# Designing an antibody Fv against a nuclear transport factor 2 family protein

The target is a nuclear transport factor 2 family protein from the Terrabacteria group, possibly a single domain of it.

Target sequence: MVINDFVSAMQSKDHEALAACFAEECRLFDYCPSVVKRQNSFLFGRNAIEMYYHNKFMFGGFGMLDPRVVNERTVNFYADYNGTIIHALAQIENCTDGSCSLDDSLIRELVIRPA

Starting Fv, numbered sequentially along each chain: VH: QVQLQESGPGLVAPSQSLSITCTVSGFSLTIYSVNWVRQPPGKGLEWLGMIFSRGTTHYNSALKSRLSISKDNSKSQVFLKMNSLHTDDTARYYCARLASVDDDYWGQGTTVTVSS VL: DIVLTQSPASLSASVGETVTITCRASGNIFNMLAWYQQKQGKSPQLLVYYAGILVDGVPSRFSGSGSGTQYSLKINSLQPDDFGSYYCQHIGETTTFGGGTKLEIK

Co-folded model of the target and the binder:
């Protein structure tokens, strides 16, 4: 399941493996940064996601701690912003238009939010 | 094989400090958090706090002023310290790894009695 | 911190009966709720996480449900091994346990 590949890439801080989890035409909505007084990120396309996570891992001090994959589209974890830790939920929303399967091999839409 | 084991003093006088050591094996403290939970005799579970892989700590708000959690990654040990003990602090103290699907791991617990 | 109110505090039931234990959260917890079983003299054991997902090896007569602030654990066709204490737990920036439910044989 791609959710496991996403968690593995996040934990290894591998921005290339992380981007490979996403379809070429994909969307990422990250609502967590505003909780730590940073701007939220709304990204479109695999290359934007790769650059975003490259910068987060290399310069932002970001990490995923203690992930819990609860099903094929959902993981909760502690988002570490260089020592400030918040609780977060990531959900794959590939089926927002009702035309996709939960068994899709790549992420087309991901929403990350404080929870 | 993931294991956690608590070691504590057994009996402690009121107003003194409690120190409990959790020794872990089968996983790395540089990857996983460890939680502390206590249970007074005949009563429910109370979460005390946790230490994250990078050393950051979160505490139960009601107890935060008396608690300190620390660790030594190289010795695979996590430490709980509680100051200004009262008889109400008599409980079984557990360390646990709580943050995983299907691999929630608890120690056996150690009983601490606070009495003169 | 989230407060969990668990009810009933104790419950007597016979083998073969169906029981339901409830847990109310002081705010929306987004299904970040677990259920634990604790048998006398033993460490707690996780039964259910994410409100309704059973841990591998937990009998299917256990089921969790709920959303928002209201959650429940249902045990169908009670077996002798099911008697003990049950706790709900919220997992967030801090962790909170409910007050517990003692399930006793009638």
């Amino acid at each position: 399941m791609v959710i496991n590949d996403f968690v593995s890439a996040m934990q290894s801080k591998d921005h290339e493996a992380l981007a490979a989890c996403f379809a070429e035409e994909c969307r990422l909505f990250d609502y967590c940064p505003s909780v730590v007084k940073r701007q939220n990120s709304f990204l479109f396309g695999r290359n934007a996601i790769e650059m975003y996570y490259h910068n987060k891992f290399m310069f932002g001090g970001f990490g995923m701690l203690d992930p819990r994959v609860v099903n094929e589209r959902t993981v909760n974890f502690y988002a570490d912003y260089n020592g400030t830790i918040i609780h977060a939920l990531a959900q794959i929303e590939n089926c927002t238009d009702g035309s996709c399967s939960l068994d899709d091999s790549l992420i087309r839409e991901l929403v990350i939010r404080p929870a | 094989q993931v294991q956690l084991q608590e070691s504590g003093p057994g009996l402690v006088a009121p107003s003194q400090s409690l120190s409990i050591t959790c020794t872990v094996s089968g996983f790395s403290l540089t990857i996983y958090s460890v939680n502390w939970v206590r249970q007074p005799p005949g009563k429910g579970l109370e979460w005390l706090g946790m230490i994250f892989s990078r050393g950051t700590t979160h505490y139960n708000s009601a107890l935060k002023s008396r608690l300190s959690i620390s660790k030594d990654n190289s010795k695979s040990q996590v430490f709980l310290k509680m100051n200004s003990l009262h008889t109400d602090d008599t409980a079984r103290y557990y360390c646990a790894r709580l943050a995983s699907v299907d691999d929630d791991y608890w120690g056996q617990g150690t009983t601490v009695t606070v009495s003169s | 911190d989230i407060v969990l109110t668990q009810s009933p505090a104790s419950l007597s039931a016979s083998v073969g009966e169906t029981v339901t234990i409830t847990c109310r959260a002081s705010g929306n917890i987004f299904n970040m709720l677990a259920w634990y079983q604790q048998k006398q003299g033993k460490s707690p054991q996780l039964l259910v996480y994410y409100a309704g997902i059973l841990v591998d090896g937990v009998p299917s007569r256990f089921s969790g449900s709920g959303s928002g602030t209201q959650y429940s654990l249902k045990i169908n066709s009670l077996q002798p091994d099911d008697f003990g204490s049950y706790y709900c737990q919220h997992i967030g920036e801090t962790t909170t346990f409910g007050g517990g439910t003692k399930l006793e044989i009638k």

Every structure and binding outcome here is computed, and none is measured.

## 1. VH R54N + VL G92M

This mutant is predicted to bind far worse than the starting design, our first reference, and has no reliable pose. In the reference, VH R54 in CDR-H2 forms a salt bridge with target D80, and the backbone of VL G92 in CDR-L3 hydrogen-bonds to target Y78. Asparagine gives up the charge, while methionine adds bulk where there was no side chain. Either could be responsible.

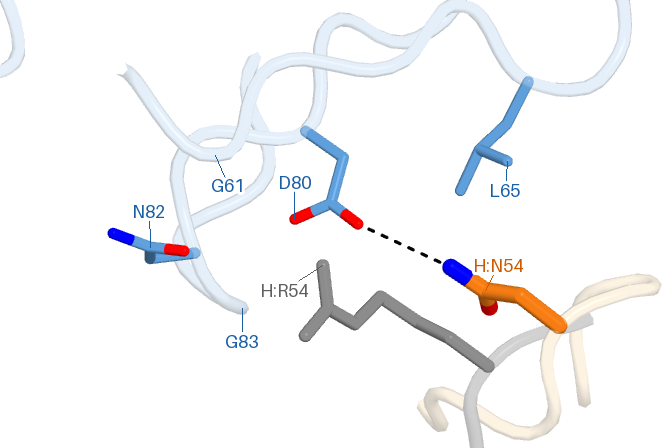
VH R54N near target L65, D80, N82 and G83, with the old side chain gray, the new one orange and target residues blue. Here and below, any dashes link polar atoms that lie close in one sampled model; the text counts only contacts that most of the models share.

## 2. VH S53G + VL I91L

These edits are predicted to be severely damaging. VH S53 only grazes target L65, and VL I91 lies lightly against target R68, Y78 and H87. Such faint contacts do not explain why the mutant finds no convincing placement. Glycine's flexibility or leucine's different branching might disturb the loops.

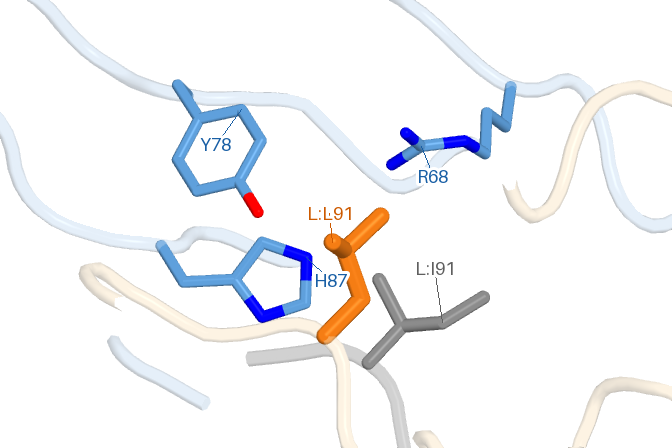
VL I91L beside target R68, Y78 and H87.

## 3. VH Y32H + VH F52V + VL I91T

The modelled interface deteriorates sharply, leaving no dependable pose. VH F52 normally rests on target L65, Y78 and I85, a hydrophobic patch that valine is probably too short to cover. VH Y32, which brushes target D66, and VL I91 also shrink, so the loss cannot be assigned to one edit.

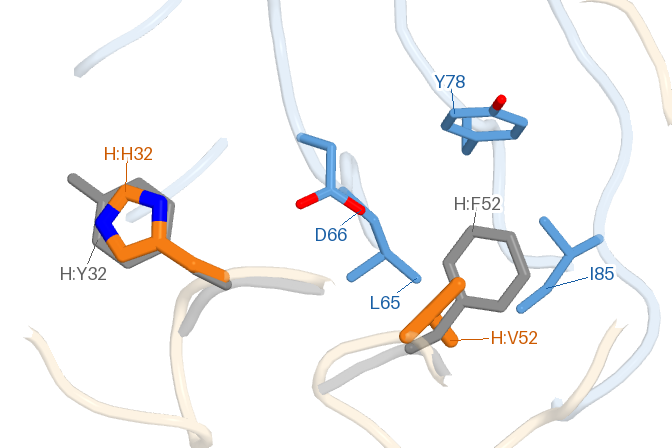
VH F52V and VH Y32H, laid onto the reference pose, with target L65, D66, Y78 and I85.

## 4. VH S33G + VH R54N + VL Y49R

This mutant is expected to be a weaker binder, though it keeps a pose. VH G33 retains the backbone hydrogen bond to target D66 but lacks the one made by serine's hydroxyl. VH N54 trades the salt bridge to target D80 for a hydrogen bond. In the framework, VL Y49 sat against target V70, whereas arginine only skims V69 and V70. VH M50 also loses touch with target Y78.

Several modest losses plausibly add up. Notice that VH R54N need not abolish the pose, which casts suspicion on VL G92M in mutant 1.

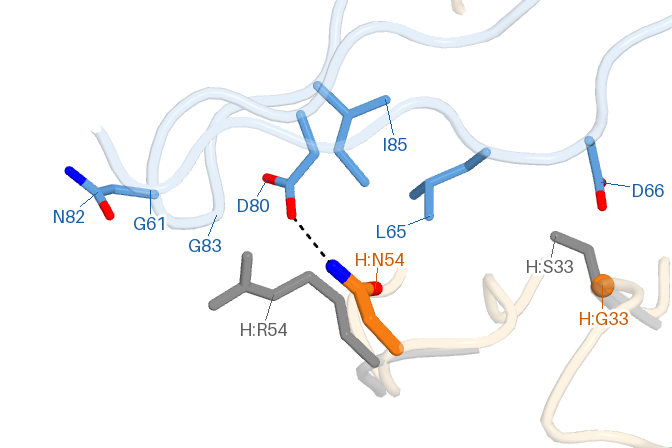
VH R54N and VH S33G with target residues including D66 and D80.

## 5. VH R54Y + VH A99W + VL M32Q

The combination is predicted to diminish binding greatly, and no trustworthy pose emerges. Tyrosine cannot supply the charge of VH R54. Tryptophan may crowd target D66, which the small VH A99 in CDR-H3 lies against. Glutamine puts a polar amide where VL M32 contacts target N76 and H87.

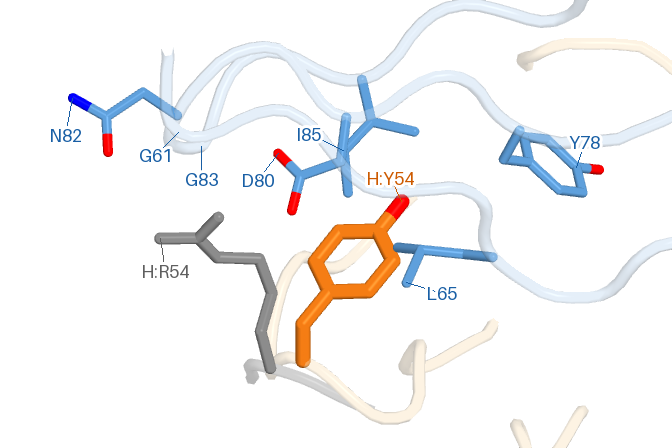
VH R54Y, laid onto the reference pose, near target Y78, D80, N82 and G83.

## 6. VH R54Y + VL I53T

A much weaker binder is expected from this pair. The salt bridge from VH R54 to target D80 is no longer possible, and VL I53 in CDR-L2, a hydrophobic partner for target V70, becomes smaller and more polar. Both are plausible costs, but the mutant's placement is too uncertain to separate them.

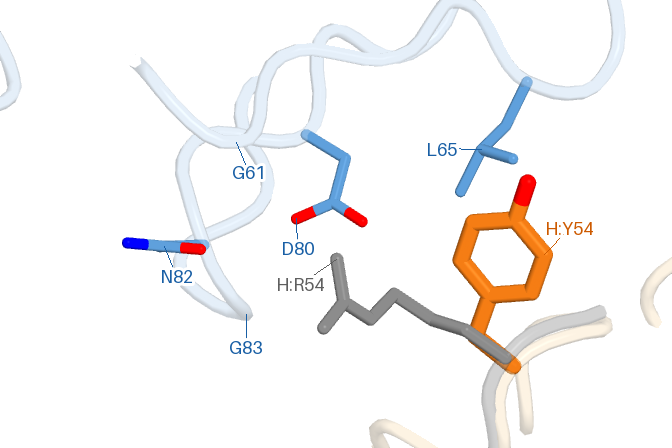
VH R54Y near target L65, D80, N82 and G83.

## 7. VH F52L + VH R54L + VL G92K

This mutant is predicted to bind much worse, with no credible pose. CDR-H2 loses both the ring that covers target L65, Y78 and I85 and the charge that pairs with target D80. Lysine at VL 92 also adds a long, charged side chain where the backbone approaches target Y78.

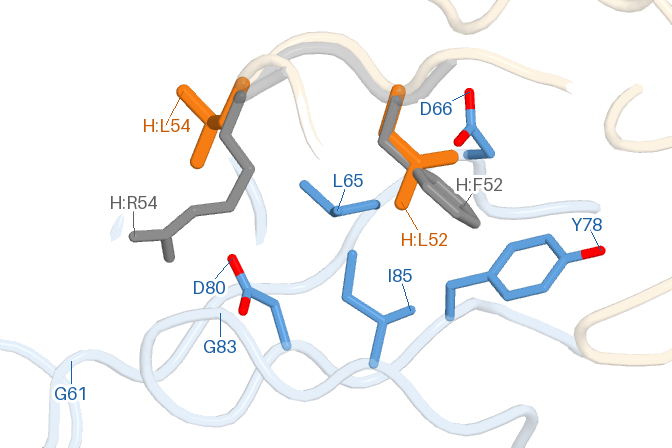
VH F52L and VH R54L, laid onto the reference pose, with target L65, Y78, D80 and I85.

## 8. VH F52Y + VH S100E

The edits are predicted to be highly damaging, and the Fv has no settled position. Tyrosine keeps the ring of VH F52 but may push a hydroxyl into the hydrophobic patch. VH S100 lies at the edge of target R68, so glutamate might seem a natural partner. A nearby opposite charge, however, does not guarantee a usable salt bridge.

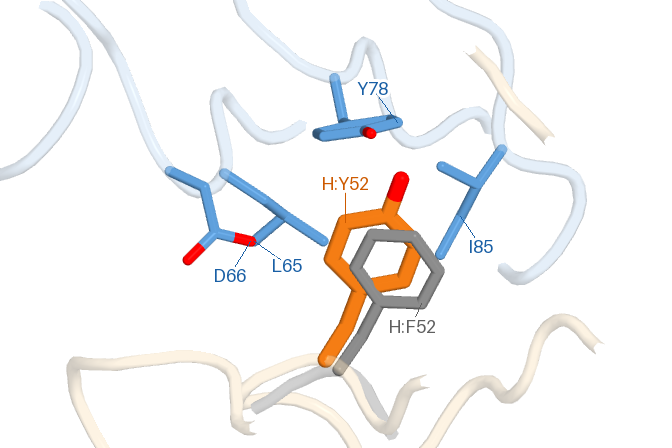
VH F52Y, laid onto the reference pose, with target L65, D66, Y78 and I85.

## 9. VH Y32W + VL F30A + VL Y49N

These edits are predicted to boost binding, and all three carry forward into a new reference. Where tyrosine only brushed target D66, VH W32 in CDR-H1 lies against D66 and P67. Its broad ring probably suits this loop, since proline stacks well with aromatics. VL A30 gives up phenylalanine's contact with target A115, which VL M32 picks up. VL N49 contacts target R68 in place of V70.

Around target R68, VH V101 loses contact but VH D104 gains a salt bridge. VL I91 also settles against target H87. The gain belongs to the set, since no edit is isolated.

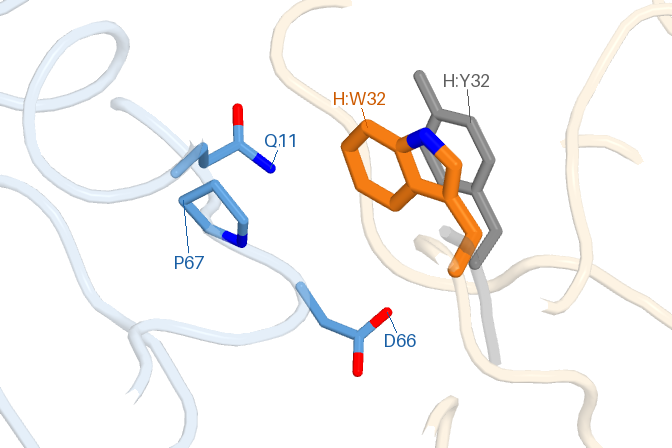
VH Y32W with target Q11, D66 and P67.

## 10. VH M50I + VH R54L

Against the new reference, the modelled interface deteriorates badly and yields no reliable pose. VH R54 now lies along target N82 and G83 while pairing with D80, a polar setting that probably suits leucine poorly. Isoleucine also replaces the flexible VH M50 with a shorter, branched side chain next to target Y78.

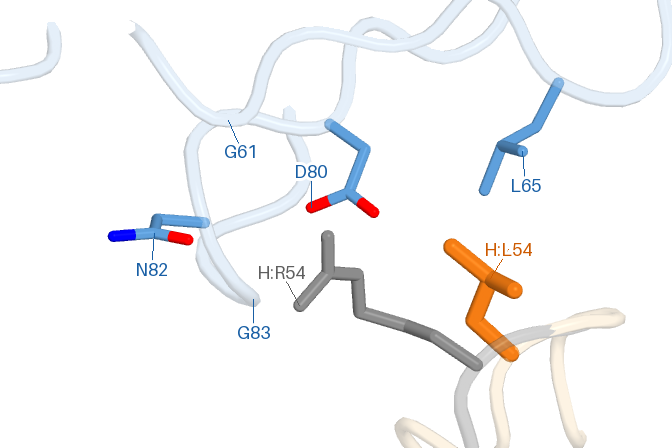
VH R54L near target D80, N82 and G83.

## 11. VH H58R + VL N49Q

This pair is predicted to be advantageous, and the mutant becomes the reference. VH H58 rested against target I85, whereas the longer arginine hydrogen-bonds to that residue's backbone. VL Q49, one methylene longer than asparagine, keeps target R68 and also reaches V70. VH S100 gains a backbone-to-backbone hydrogen bond with target V69.

The new hydrogen bonds and wider reach apparently outweigh the contacts lost between VH M50 and target Y78 and between VL E93 and target I86.

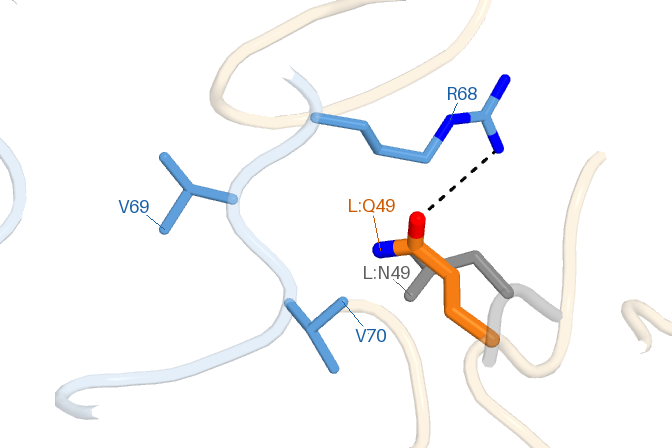
VL N49Q with target R68, V69 and V70.

## 12. VH W32Y + VH V101K + VL Q49Y

The mutant is expected to be a far weaker binder and has no convincing placement. Two edits restore starting tyrosines, removing the tryptophan on target D66 and P67 and the glutamine spanning target R68 and V70. VH V101, now against target V69, becomes a lysine that nearby R68 might repel. The starting design holds a pose with both tyrosines, so lysine is a suspect, although the backgrounds differ.

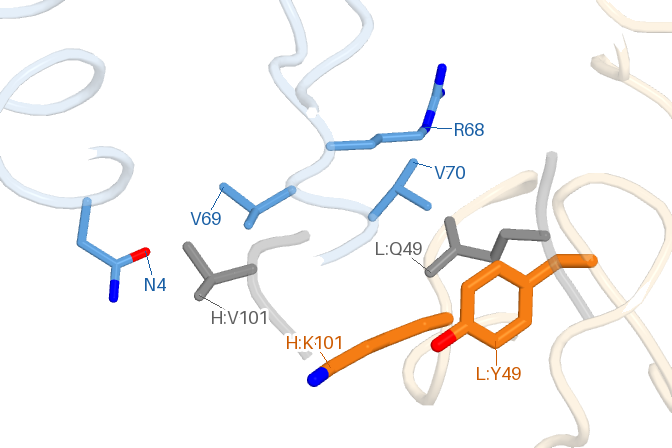
VL Q49Y and VH V101K with target N4, R68, V69 and V70.

## 13. VH R58Y + VL G92F

Binding is predicted to diminish steeply, with no dependable pose. Tyrosine may be unable to reproduce the hydrogen bond from VH R58 to the backbone of target I85. Phenylalanine is another large replacement for VL G92, after methionine and lysine. Glycine may be what lets this backbone reach target Y78, though it is never replaced alone.

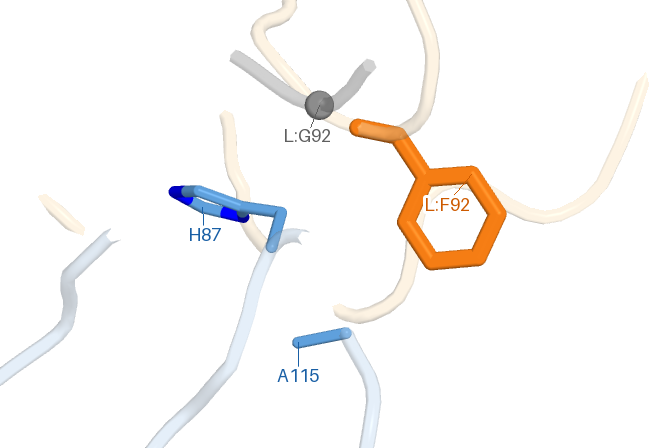
VL G92F, laid onto the reference pose, near target H87 and A115.

## 14. VH F52L + VH S100A

These two edits are predicted to be very damaging, and the placement becomes uncertain. VH S100 bonds to target P67 and V69 through its backbone, which alanine could in principle also do. That points toward VH F52L, since leucine lacks the flat face that covers target L65, Y78 and I85. A role for serine in shaping CDR-H3 remains possible.

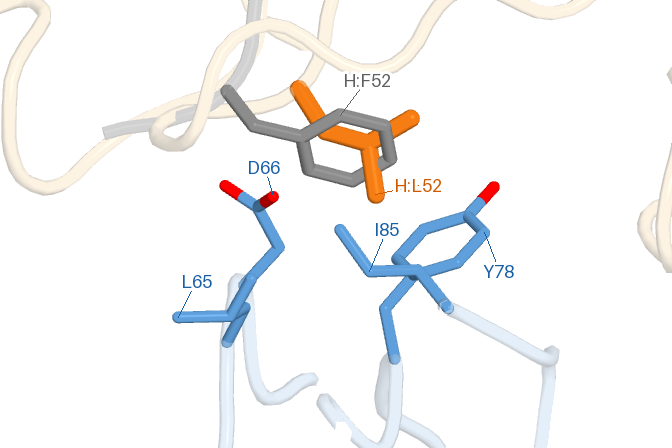
VH F52L with target L65, D66, Y78 and I85.

## 15. VH F52Y + VH L98F

This mutant is predicted to bind far worse and lacks a credible pose. The backbone of VH L98 hydrogen-bonds to target R68, and a bulkier ring could displace it. Tyrosine at VH 52 accompanies a large loss here as in mutant 8, suggesting that the hydrophobic patch has no place for its hydroxyl.

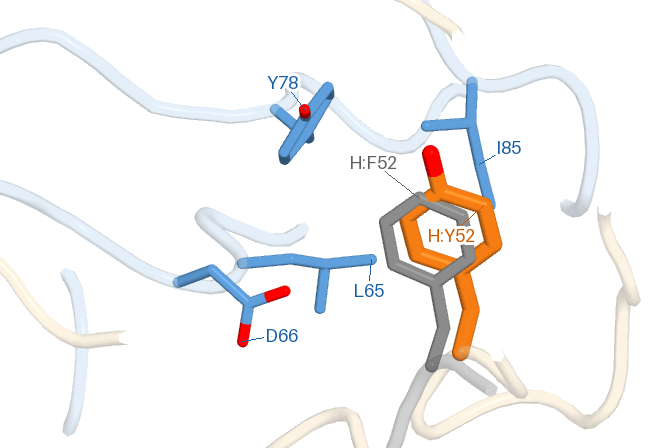
VH F52Y with target L65, D66, Y78 and I85.

## 16. VH R58H + VL Y50K + VL I91P

The modelled interface deteriorates drastically, leaving no trustworthy pose. Histidine at VH 58 likely forfeits the bond to the backbone of target I85, though earlier references hold a pose with it. Lysine puts a charge where the ring of VL Y50 covers hydrophobic target V70 and L89. Proline could distort CDR-L3 where VL I91 meets target R68 and H87.

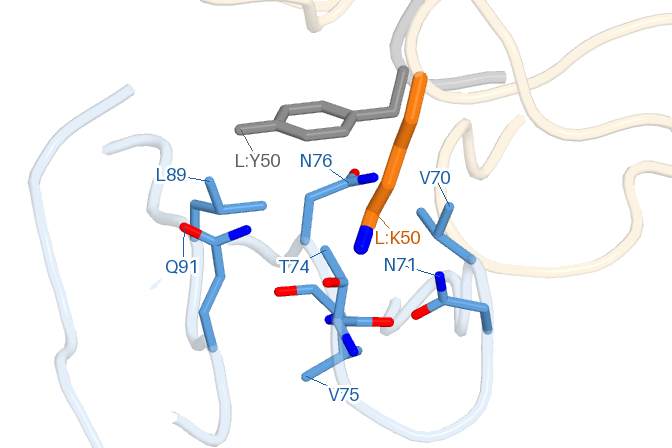
VL Y50K, laid onto the reference pose, near target V70, N76 and L89.

## The resulting design

The best design is mutant 11, which differs from the start by VH Y32W + VH H58R + VL F30A + VL Y49Q. It is predicted to bind far better than the starting Fv, with moderate confidence in the modelled interface.

Final Fv: VH: QVQLQESGPGLVAPSQSLSITCTVSGFSLTIWSVNWVRQPPGKGLEWLGMIFSRGTTRYNSALKSRLSISKDNSKSQVFLKMNSLHTDDTARYYCARLASVDDDYWGQGTTVTVSS VL: DIVLTQSPASLSASVGETVTITCRASGNIANMLAWYQQKQGKSPQLLVQYAGILVDGVPSRFSGSGSGTQYSLKINSLQPDDFGSYYCQHIGETTTFGGGTKLEIK

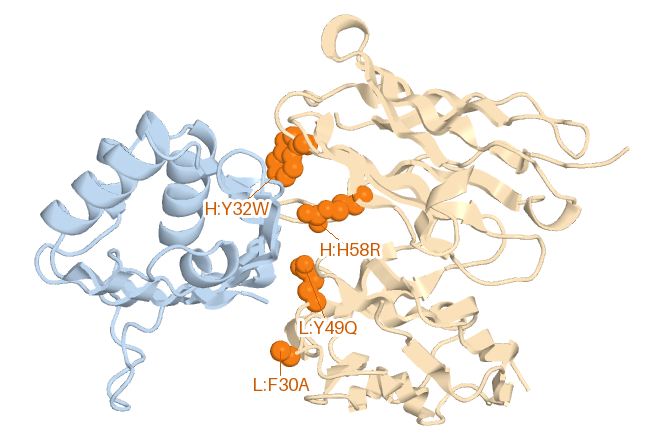
The whole final complex, with the target pale blue, the binder pale orange and side chains that differ from the start as orange spheres.

## What this target wants from a binder

Because the edits come in groups, each preference is an inference. In CDR-H2, the predictions favor phenylalanine at VH 52 on target L65, Y78 and I85, arginine at VH 54 for target D80, and arginine at VH 58 for the backbone of target I85.

Along target D66 to V70, they favor a broad aromatic at VH 32, serine's hydroxyl at VH 33 and a medium-length amide at VL 49. They also favor preserving the backbone hydrogen bonds of VH L98 and S100 and the salt bridge from VH D104 to target R68. VL Y50 and I53 provide hydrophobic cover for target V70, VL M32 and I91 meet target H87, and VL G92 bonds to target Y78. A large ring at VL 30 appears dispensable.

The predictions argue against shrinking VH F52 or adding a hydroxyl to it, neutralizing VH R54, reshaping VL I91, adding bulk at VL G92 or VH A99, and placing lysine at VH 101 or VL 50.